# Fitting a minibinder to a winged helix protein

A histidine, the only one in its chain, sits near the start of the target, a winged helix DNA-binding protein from Marinomonas. It belongs to a mostly helical site where hydrophobic side chains mingle with glutamates and lysines. The binder facing it is a 65-residue helical miniprotein.

Target sequence, possibly one domain of the protein: MNEHKKLMKALQIAQNFGITSINQMIFFLEIAKTKEASLSIFDLASTDEATSAEYKSALGQFRKLSSGSKYRSRDGLGLAEYADLGINRRIRLTAEGKRLLKQLDETIL

Starting binder: MLTLRQARRWSIPRLRREMNAAVEDIKEFLRMDNGGEPAARRRFRRAIRRAITLSQVLREKLAAQ

Predicted structure:
């Protein structure tokens, strides 16, 4: 399978798990390829300001990948979760997120 | 940043070479055990966006053959 076809197949697999945008895909993979539970949303957004646009955007993406958002009446994808309840809440993949990662790795690598 | 206008000026062989290079950057990131560094993440984001642009242009040109 040429590299173009591998990428298209990977995007279809992600869509089957509910990832519908490139930004969701990028955010998912950034979570997936960090040392487990080593990063918070602040780290992924490259900010220490909870009021920043960068943080708010990253939090919104995380909610879509995880439990969803009651304010947007959206069910989450269940691919990511908080790993702890501390001030700098770290994030990790769920079991379903790990299944998606395995399928993406098998398709691209 | 690679734009569609820029990529459309390239030949199919060049588009394939650029796609292969972008996918190798994506694979490099996927192989990392500790890919949380900002520079690694920025390179990955660039590679994904390049690959999507290249994919669209390749599809357009191959369909026109």
């Amino acid at each position: 399978m040429n590299e173009h076809k591998k990428l298209m197949k990977a995007l279809q697999i992600a869509q089957n798990f509910g990832i519908t945008s490139i930004n969701q895909m990028i955010f998912f993979l950034e979570i997936a390829k960090t040392k487990e539970a080593s990063l918070s949303i602040f780290d992924l957004a490259s900010t220490d300001e909870a009021t920043s646009a960068e943080y708010k955007s990253a939090l919104g993406q995380f909610r879509k990948l995880s439990s969803g958002s009651k304010y947007r009446s959206r069910d989450g994808l269940g691919l990511a979760e908080y790993a702890d309840l501390g001030i700098n809440r770290r994030i990790r993949l769920t079991a379903e997120g790990k299944r998606l990662l395995k399928q993406l790795d098998e398709t691209i690598l | 940043m690679l734009t569609l206008r820029q990529a459309r000026r390239w030949s199919i062989p060049r588009l394939r070479r650029e796609m292969n290079a972008a996918v190798e950057d994506i694979k490099e990131f996927l192989r990392m055990d500790n890919g949380g560094e900002p520079a690694a993440r920025r390179r990955f984001r660039r590679a994904i966006r390049r690959a999507i642009t290249l994919s669209q242009v390749l599809r357009e040109k191959l369909a026109a053959q």

All structures and outcomes here are computed predictions, not measurements. Each mutant is made from and compared with the working design, the best so far, which is initially the starting binder. Mutations always refer to the binder.

## 1. p.Leu30Glu

Binder Leu30, in helix 2, rests against target Ile108 and Leu109 and makes a backbone hydrogen bond to target Lys33. What happens with glutamate here?

The mutant comes out far behind in the prediction, with no reliable placement on the target. Burying a charge among hydrophobic side chains is the likely cost, and leucine stays.

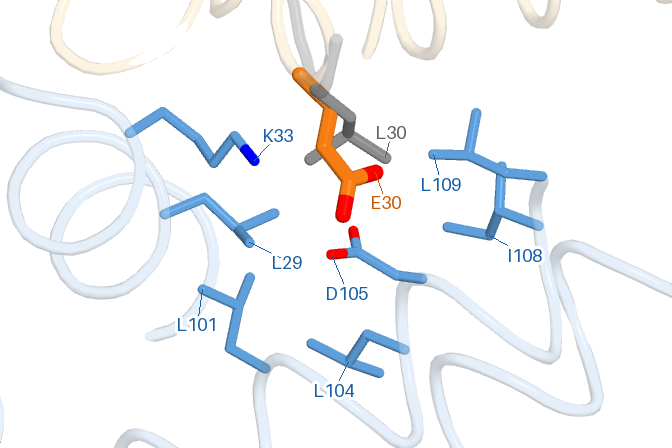
Mutation p.Leu30Glu, overlaid on the earlier pose near target Lys33, Ile108 and Leu109, with the old side chain gray, the new one orange and target residues blue. Here and below, any dashes link polar atoms that lie close in one sampled model; the discussion ignores those that don't recur across predictions.

## 2. p.Lys27Tyr

In helix 2, binder Lys27 forms a salt bridge with target Glu3 and lies along Ile108 and Leu109, though close to the target's positive Lys6. How does tyrosine compare?

It falls far behind, and its pose is uncertain. Losing the salt bridge probably outweighs any relief from charge repulsion.

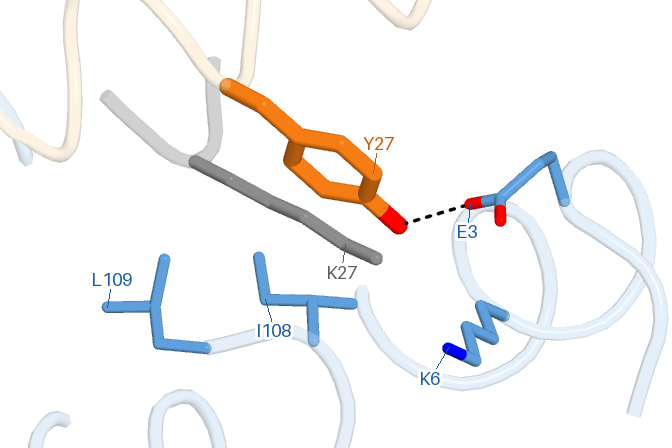
Mutation p.Lys27Tyr beside target Glu3, Lys6, Ile108 and Leu109.

## 3. p.Ser55Asn

Binder Ser55, in helix 3, hydrogen-bonds to target His4. Where does asparagine, also polar, leave the design?

Behind the working design. Asparagine contacts target Met8 instead of bonding to His4, and binder Phe29 loses touch with target Glu30. The longer side chain may overshoot the histidine.

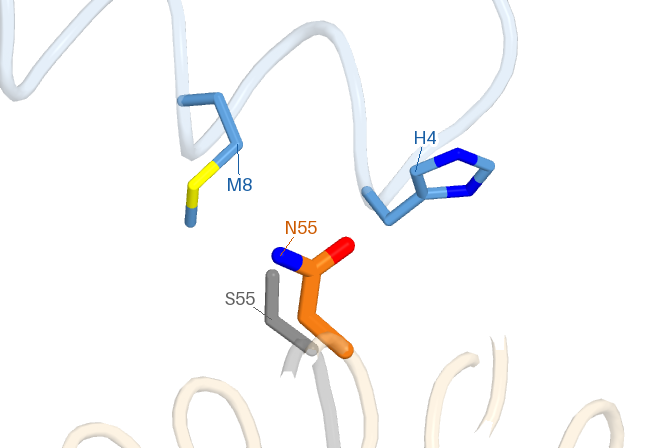
Mutation p.Ser55Asn with target His4 and Met8.

## 4. p.Arg31Trp

Binder Arg31, at the end of helix 2, leans on target Leu109. What does tryptophan do against this hydrophobic neighbor?

The prediction puts it far behind and offers no dependable contacts. Perhaps a flexible, charged arginine suits the end of the target chain better than a rigid ring system.

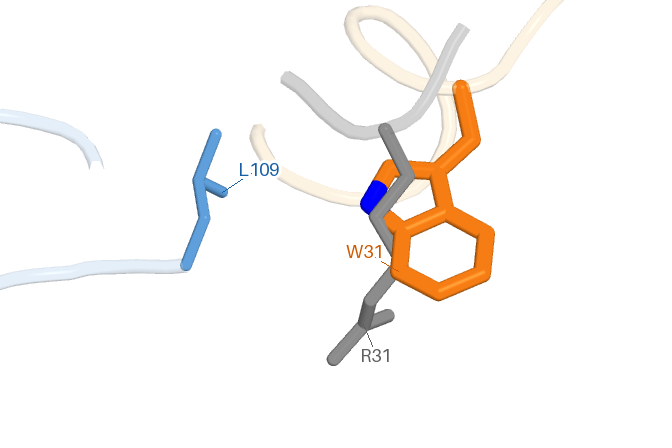
Mutation p.Arg31Trp next to target Leu109.

## 5. p.Arg41Asn

From helix 3, binder Arg41 lies against target Glu30 and Leu44 and hydrogen-bonds to the target backbone at Asp43 and Leu44. How does asparagine fare?

This mutant comes out behind, without a settled pose. Asparagine can donate hydrogen bonds too, but is probably too short to reach the same partners.

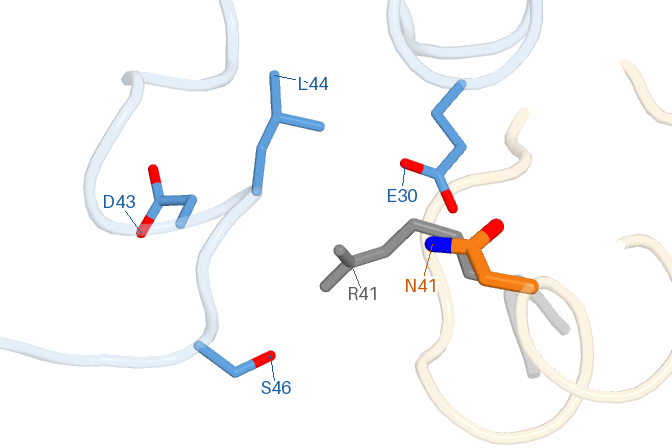
Mutation p.Arg41Asn among target Glu30, Asp43, Leu44 and Ser46.

## 6. p.Lys27Trp

Binder Lys27 pairs its charge with target Glu3 while touching target Ile108 and Leu109. What comes of tryptophan's broader surface?

Tryptophan lands far behind, and the complex cannot be placed with confidence. Like tyrosine, it cannot form the salt bridge, and its bulk may crowd the neighbors.

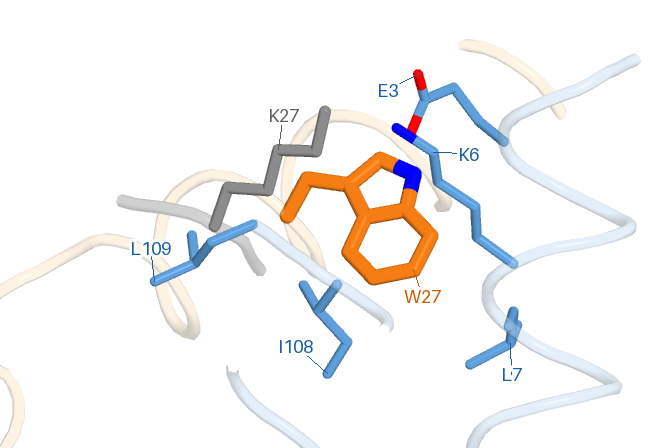
Mutation p.Lys27Trp with target Glu3, Lys6, Leu7, Ile108 and Leu109.

## 7. p.Ala51Arg

Binder Ala51, in helix 3, only grazes target Leu7. What follows when a long, positive arginine replaces it?

The design drops far behind in the prediction, with no trustworthy pose. A light contact need not mean spare room: arginine may force bulk and charge into a tight, nonpolar space.

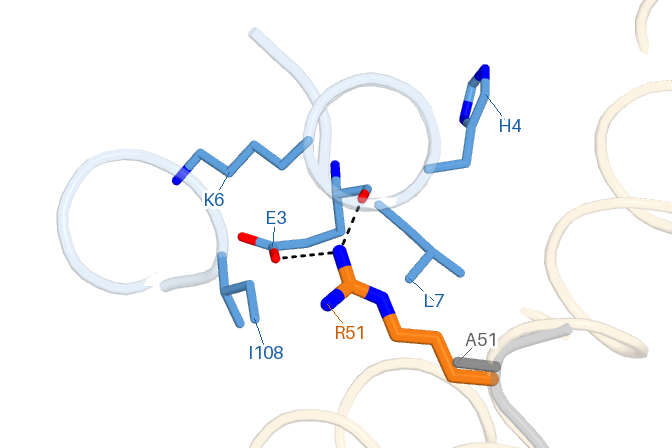
Mutation p.Ala51Arg near target Glu3, His4, Lys6, Leu7 and Ile108.

## 8. p.Arg41Tyr

Binder Arg41 reaches past target Glu30 to the backbone of target Asp43 and Leu44. How does tyrosine, which is longer than asparagine, do here?

It finishes far behind, its placement unresolved. Taken together, the two replacements suggest that this position needs arginine's combination of reach, positive charge and hydrogen-bond donors.

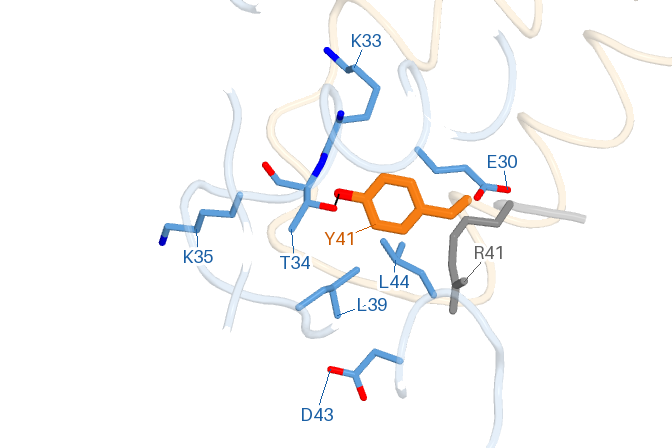
Mutation p.Arg41Tyr amid target Glu30, Lys33, Leu39, Asp43 and Leu44.

## 9. p.Arg59Ser

Late in helix 3, binder Arg59 sits against target His4. What is the effect of shortening it to serine?

The two come out about level, so the working design is unchanged. Serine only brushes the histidine, and binder Phe29 loses its contact with target Glu30. Arginine's contact here seems to bring little net benefit.

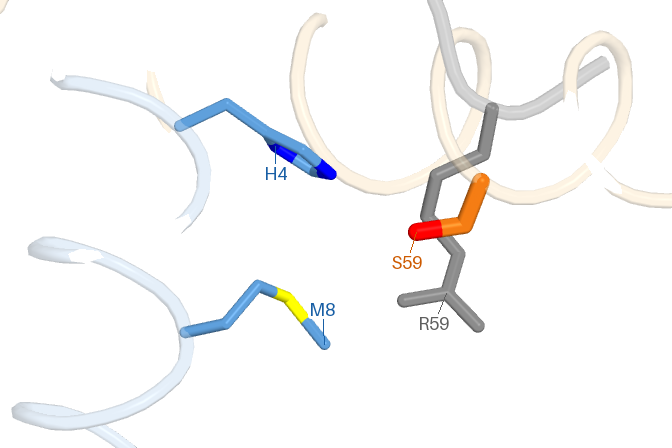
Mutation p.Arg59Ser beside target His4 and Met8.

## 10. p.Lys27Phe

Binder Lys27 meets both charged Glu3 and nonpolar Ile108 and Leu109 on the target. Where does a wholly hydrophobic phenylalanine rank?

Far behind, again with an uncertain pose. All three aromatic replacements fare poorly, which points to a need for lysine's slender stem and charged tip.

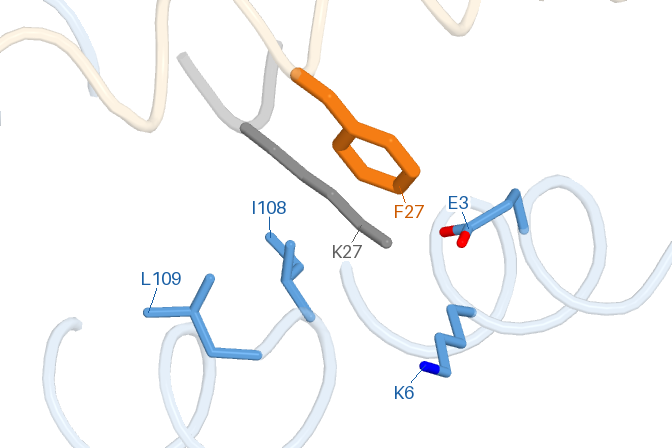
Mutation p.Lys27Phe facing target Glu3, Lys6, Ile108 and Leu109.

## 11. p.Phe44Tyr

Binder Phe44, in helix 3, nestles against target Ile26, Leu29 and Glu30. What difference does tyrosine's added hydroxyl make?

A large one: the mutant comes out far behind and has no reliable binding position. The hydroxyl may clash, or be buried without a hydrogen-bond partner.

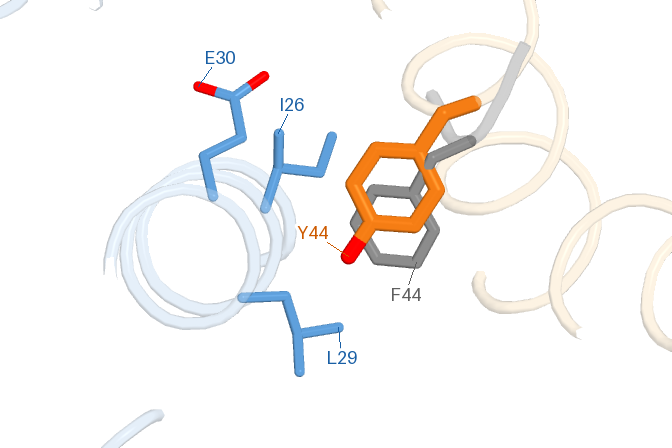
Mutation p.Phe44Tyr against target Ile26, Leu29 and Glu30.

## 12. p.Met19Gln

Binder Met19, in helix 2, makes faint contact with target Glu3 and His4. How does glutamine, similar in size but polar, compare?

Glutamine trails the working design, and no dependable pose shows why. Methionine's nonpolar character may matter beside the target's first helix. The starting binder remains the working design.

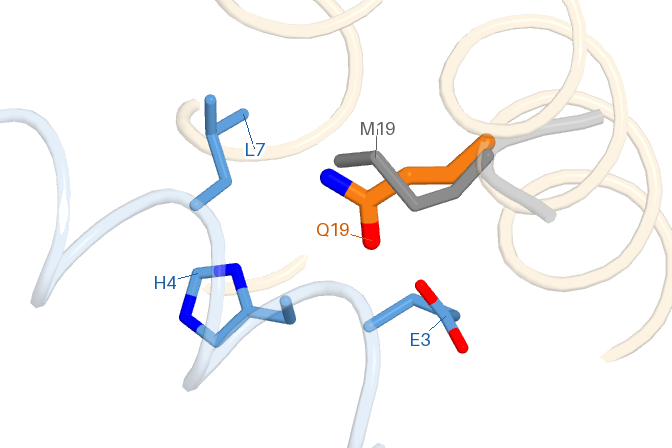
Mutation p.Met19Gln near target Glu3, His4 and Leu7.

## 13. p.Arg59Asn

Binder Arg59 still rests on target His4. What happens with asparagine's short amide in its place?

This mutant comes out far ahead in the prediction and becomes the working design. Asn59 lightly touches target His4 and Met8. Binder Met19 gains contact with target Leu7 and binder Phe29 with target Leu29, although binder Glu24 now approaches the like-charged target Glu3.

Since serine makes no real difference, removing arginine cannot be the whole reason. The amide may let the binder settle better overall, but its own faint contacts do not explain so large a gain.

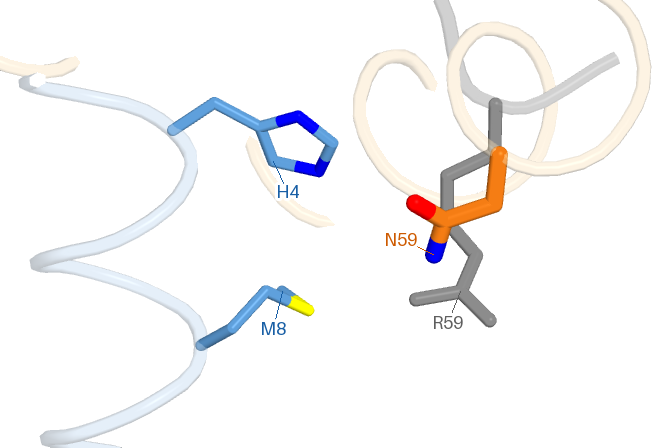
Mutation p.Arg59Asn beside target His4 and Met8.

## 14. p.Met32Gly

Binder Met32, in the loop after helix 2, hydrogen-bonds through its backbone to target Lys33. What does removing its side chain do?

Glycine moves the design ahead and is carried forward. It scarcely meets target Lys33 itself, but binder Leu30 now presses on that lysine and binder Asn34 forms a backbone-to-backbone hydrogen bond with it. Binder Phe44 picks up contact with target Glu30, while binder Phe29 and Leu62 lose touch with target Leu29 and Met1, respectively. Glycine's backbone freedom probably lets the loop fit more closely.

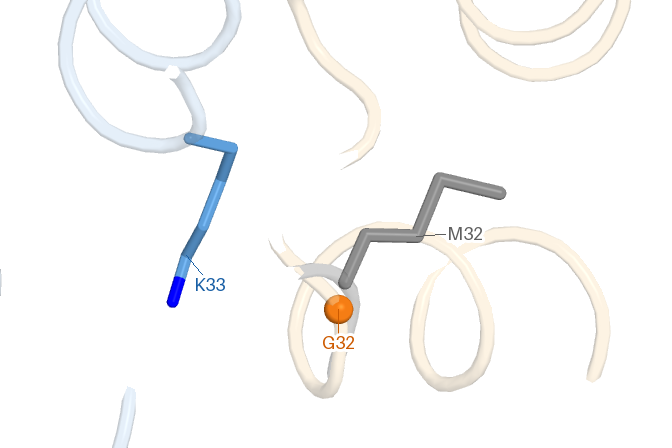
Mutation p.Met32Gly next to target Lys33.

## 15. p.Leu58Ser

In the working design, binder Leu58 of helix 3 lies against target His4. How does a small, polar serine fare?

It comes out far behind. Serine holds no consistent target contact, binder Met19 leaves target His4 and Leu7, and binder Arg41 loses a hydrogen bond to target Ser46. A new bond from binder Asp33 to the backbone of target Lys35 does not compensate. Leucine seems to steady this end of the interface, and it stays.

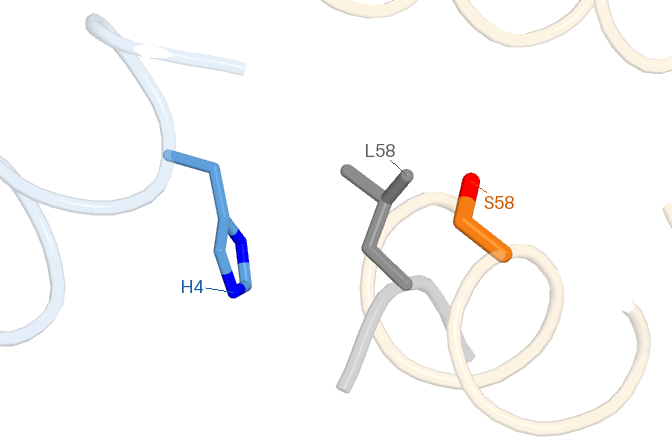
Mutation p.Leu58Ser with target His4.

## 16. p.Arg41Asn

Binder Arg41 now touches target Glu30 and Leu44 and hydrogen-bonds to target Ser46 and the Asp43 backbone. How does asparagine do in this altered background?

The prediction places it far behind. Of those partners, Asn41 keeps only Glu30, with which binder Phe44 loses contact. This supports the inference that arginine's reach ties the binder to this part of the target.

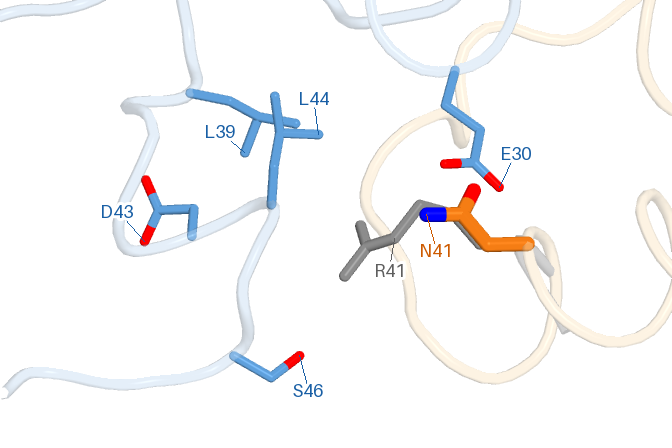
Mutation p.Arg41Asn among target Glu30, Leu39, Asp43, Leu44 and Ser46.

## 17. p.Val23Met

Binder Val23, in helix 2, contacts target Glu3. What results from a longer, unbranched methionine?

Methionine comes out ahead and is kept. It retains target Glu3 and also reaches target Leu7, while binder Met19 gains contact with Glu3 and binder Ile52 with Leu7. The extra length probably fills out a hydrophobic cluster around that leucine.

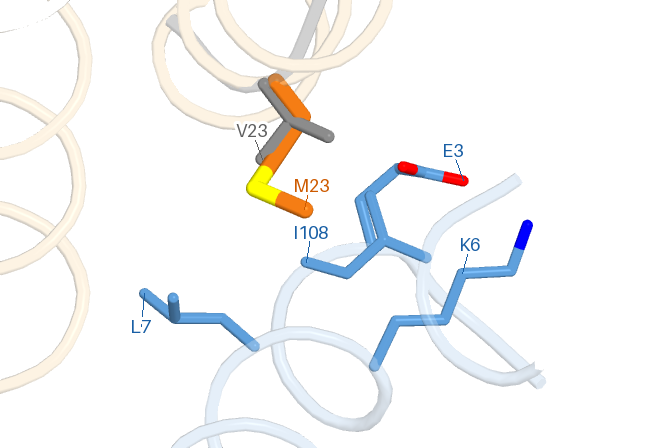
Mutation p.Val23Met near target Glu3, Lys6, Leu7 and Ile108.

## What this target wants

The best design overall carries p.Val23Met, p.Met32Gly and p.Arg59Asn, and comes out far ahead of the start, with a confidently predicted interface.

Final binder: MLTLRQARRWSIPRLRREMNAAMEDIKEFLRGDNGGEPAARRRFRRAIRRAITLSQVLNEKLAAQ

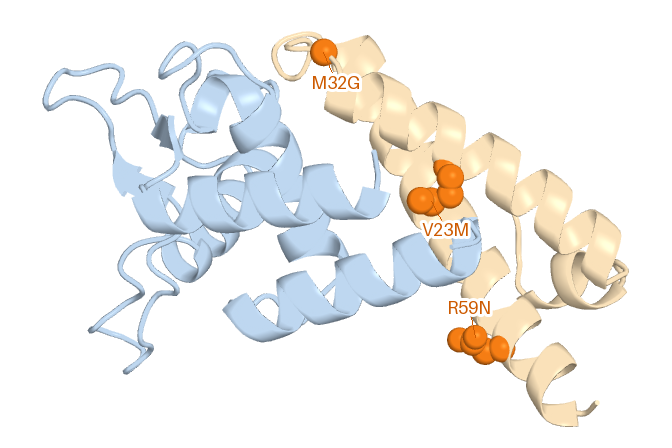
The whole final complex, with the target pale blue, the binder pale orange and side chains that differ from the start as orange spheres.

Around the target's His4 and Leu7, the predictions favor hydrophobic binder residues: Met19, Met23, Ile52 and Leu58, with a small Ala51 nearby. Short polar side chains complete this patch, with binder Ser55 and Asn59 both hydrogen-bonding to the histidine in the final model.

Along the target helix bearing Ile26 and Glu30, the favored design supplies nonpolar Phe29, Phe44 and Ile48, bordered by arginines. Binder Arg41 reaches the backbone of target Asp43, binder Arg45 forms a salt bridge with target Glu30, and binder Arg49 bonds to target Asn23. Of these binder positions, only 41 and 44 are tested by mutation.

Near the target's Ile108 and Leu109, the predictions favor binder Leu30 flanked by flexible, positive Lys27 and Arg31, with the lysine paired to target Glu3. Glycine at binder position 32 suits the loop that bonds to the backbone of target Lys33.

They disfavor aromatic rings at binder positions 27, 31 and 41, glutamate at 30, arginine at 51, asparagine at 41 or 55, and added polarity at 19, 44 or 58.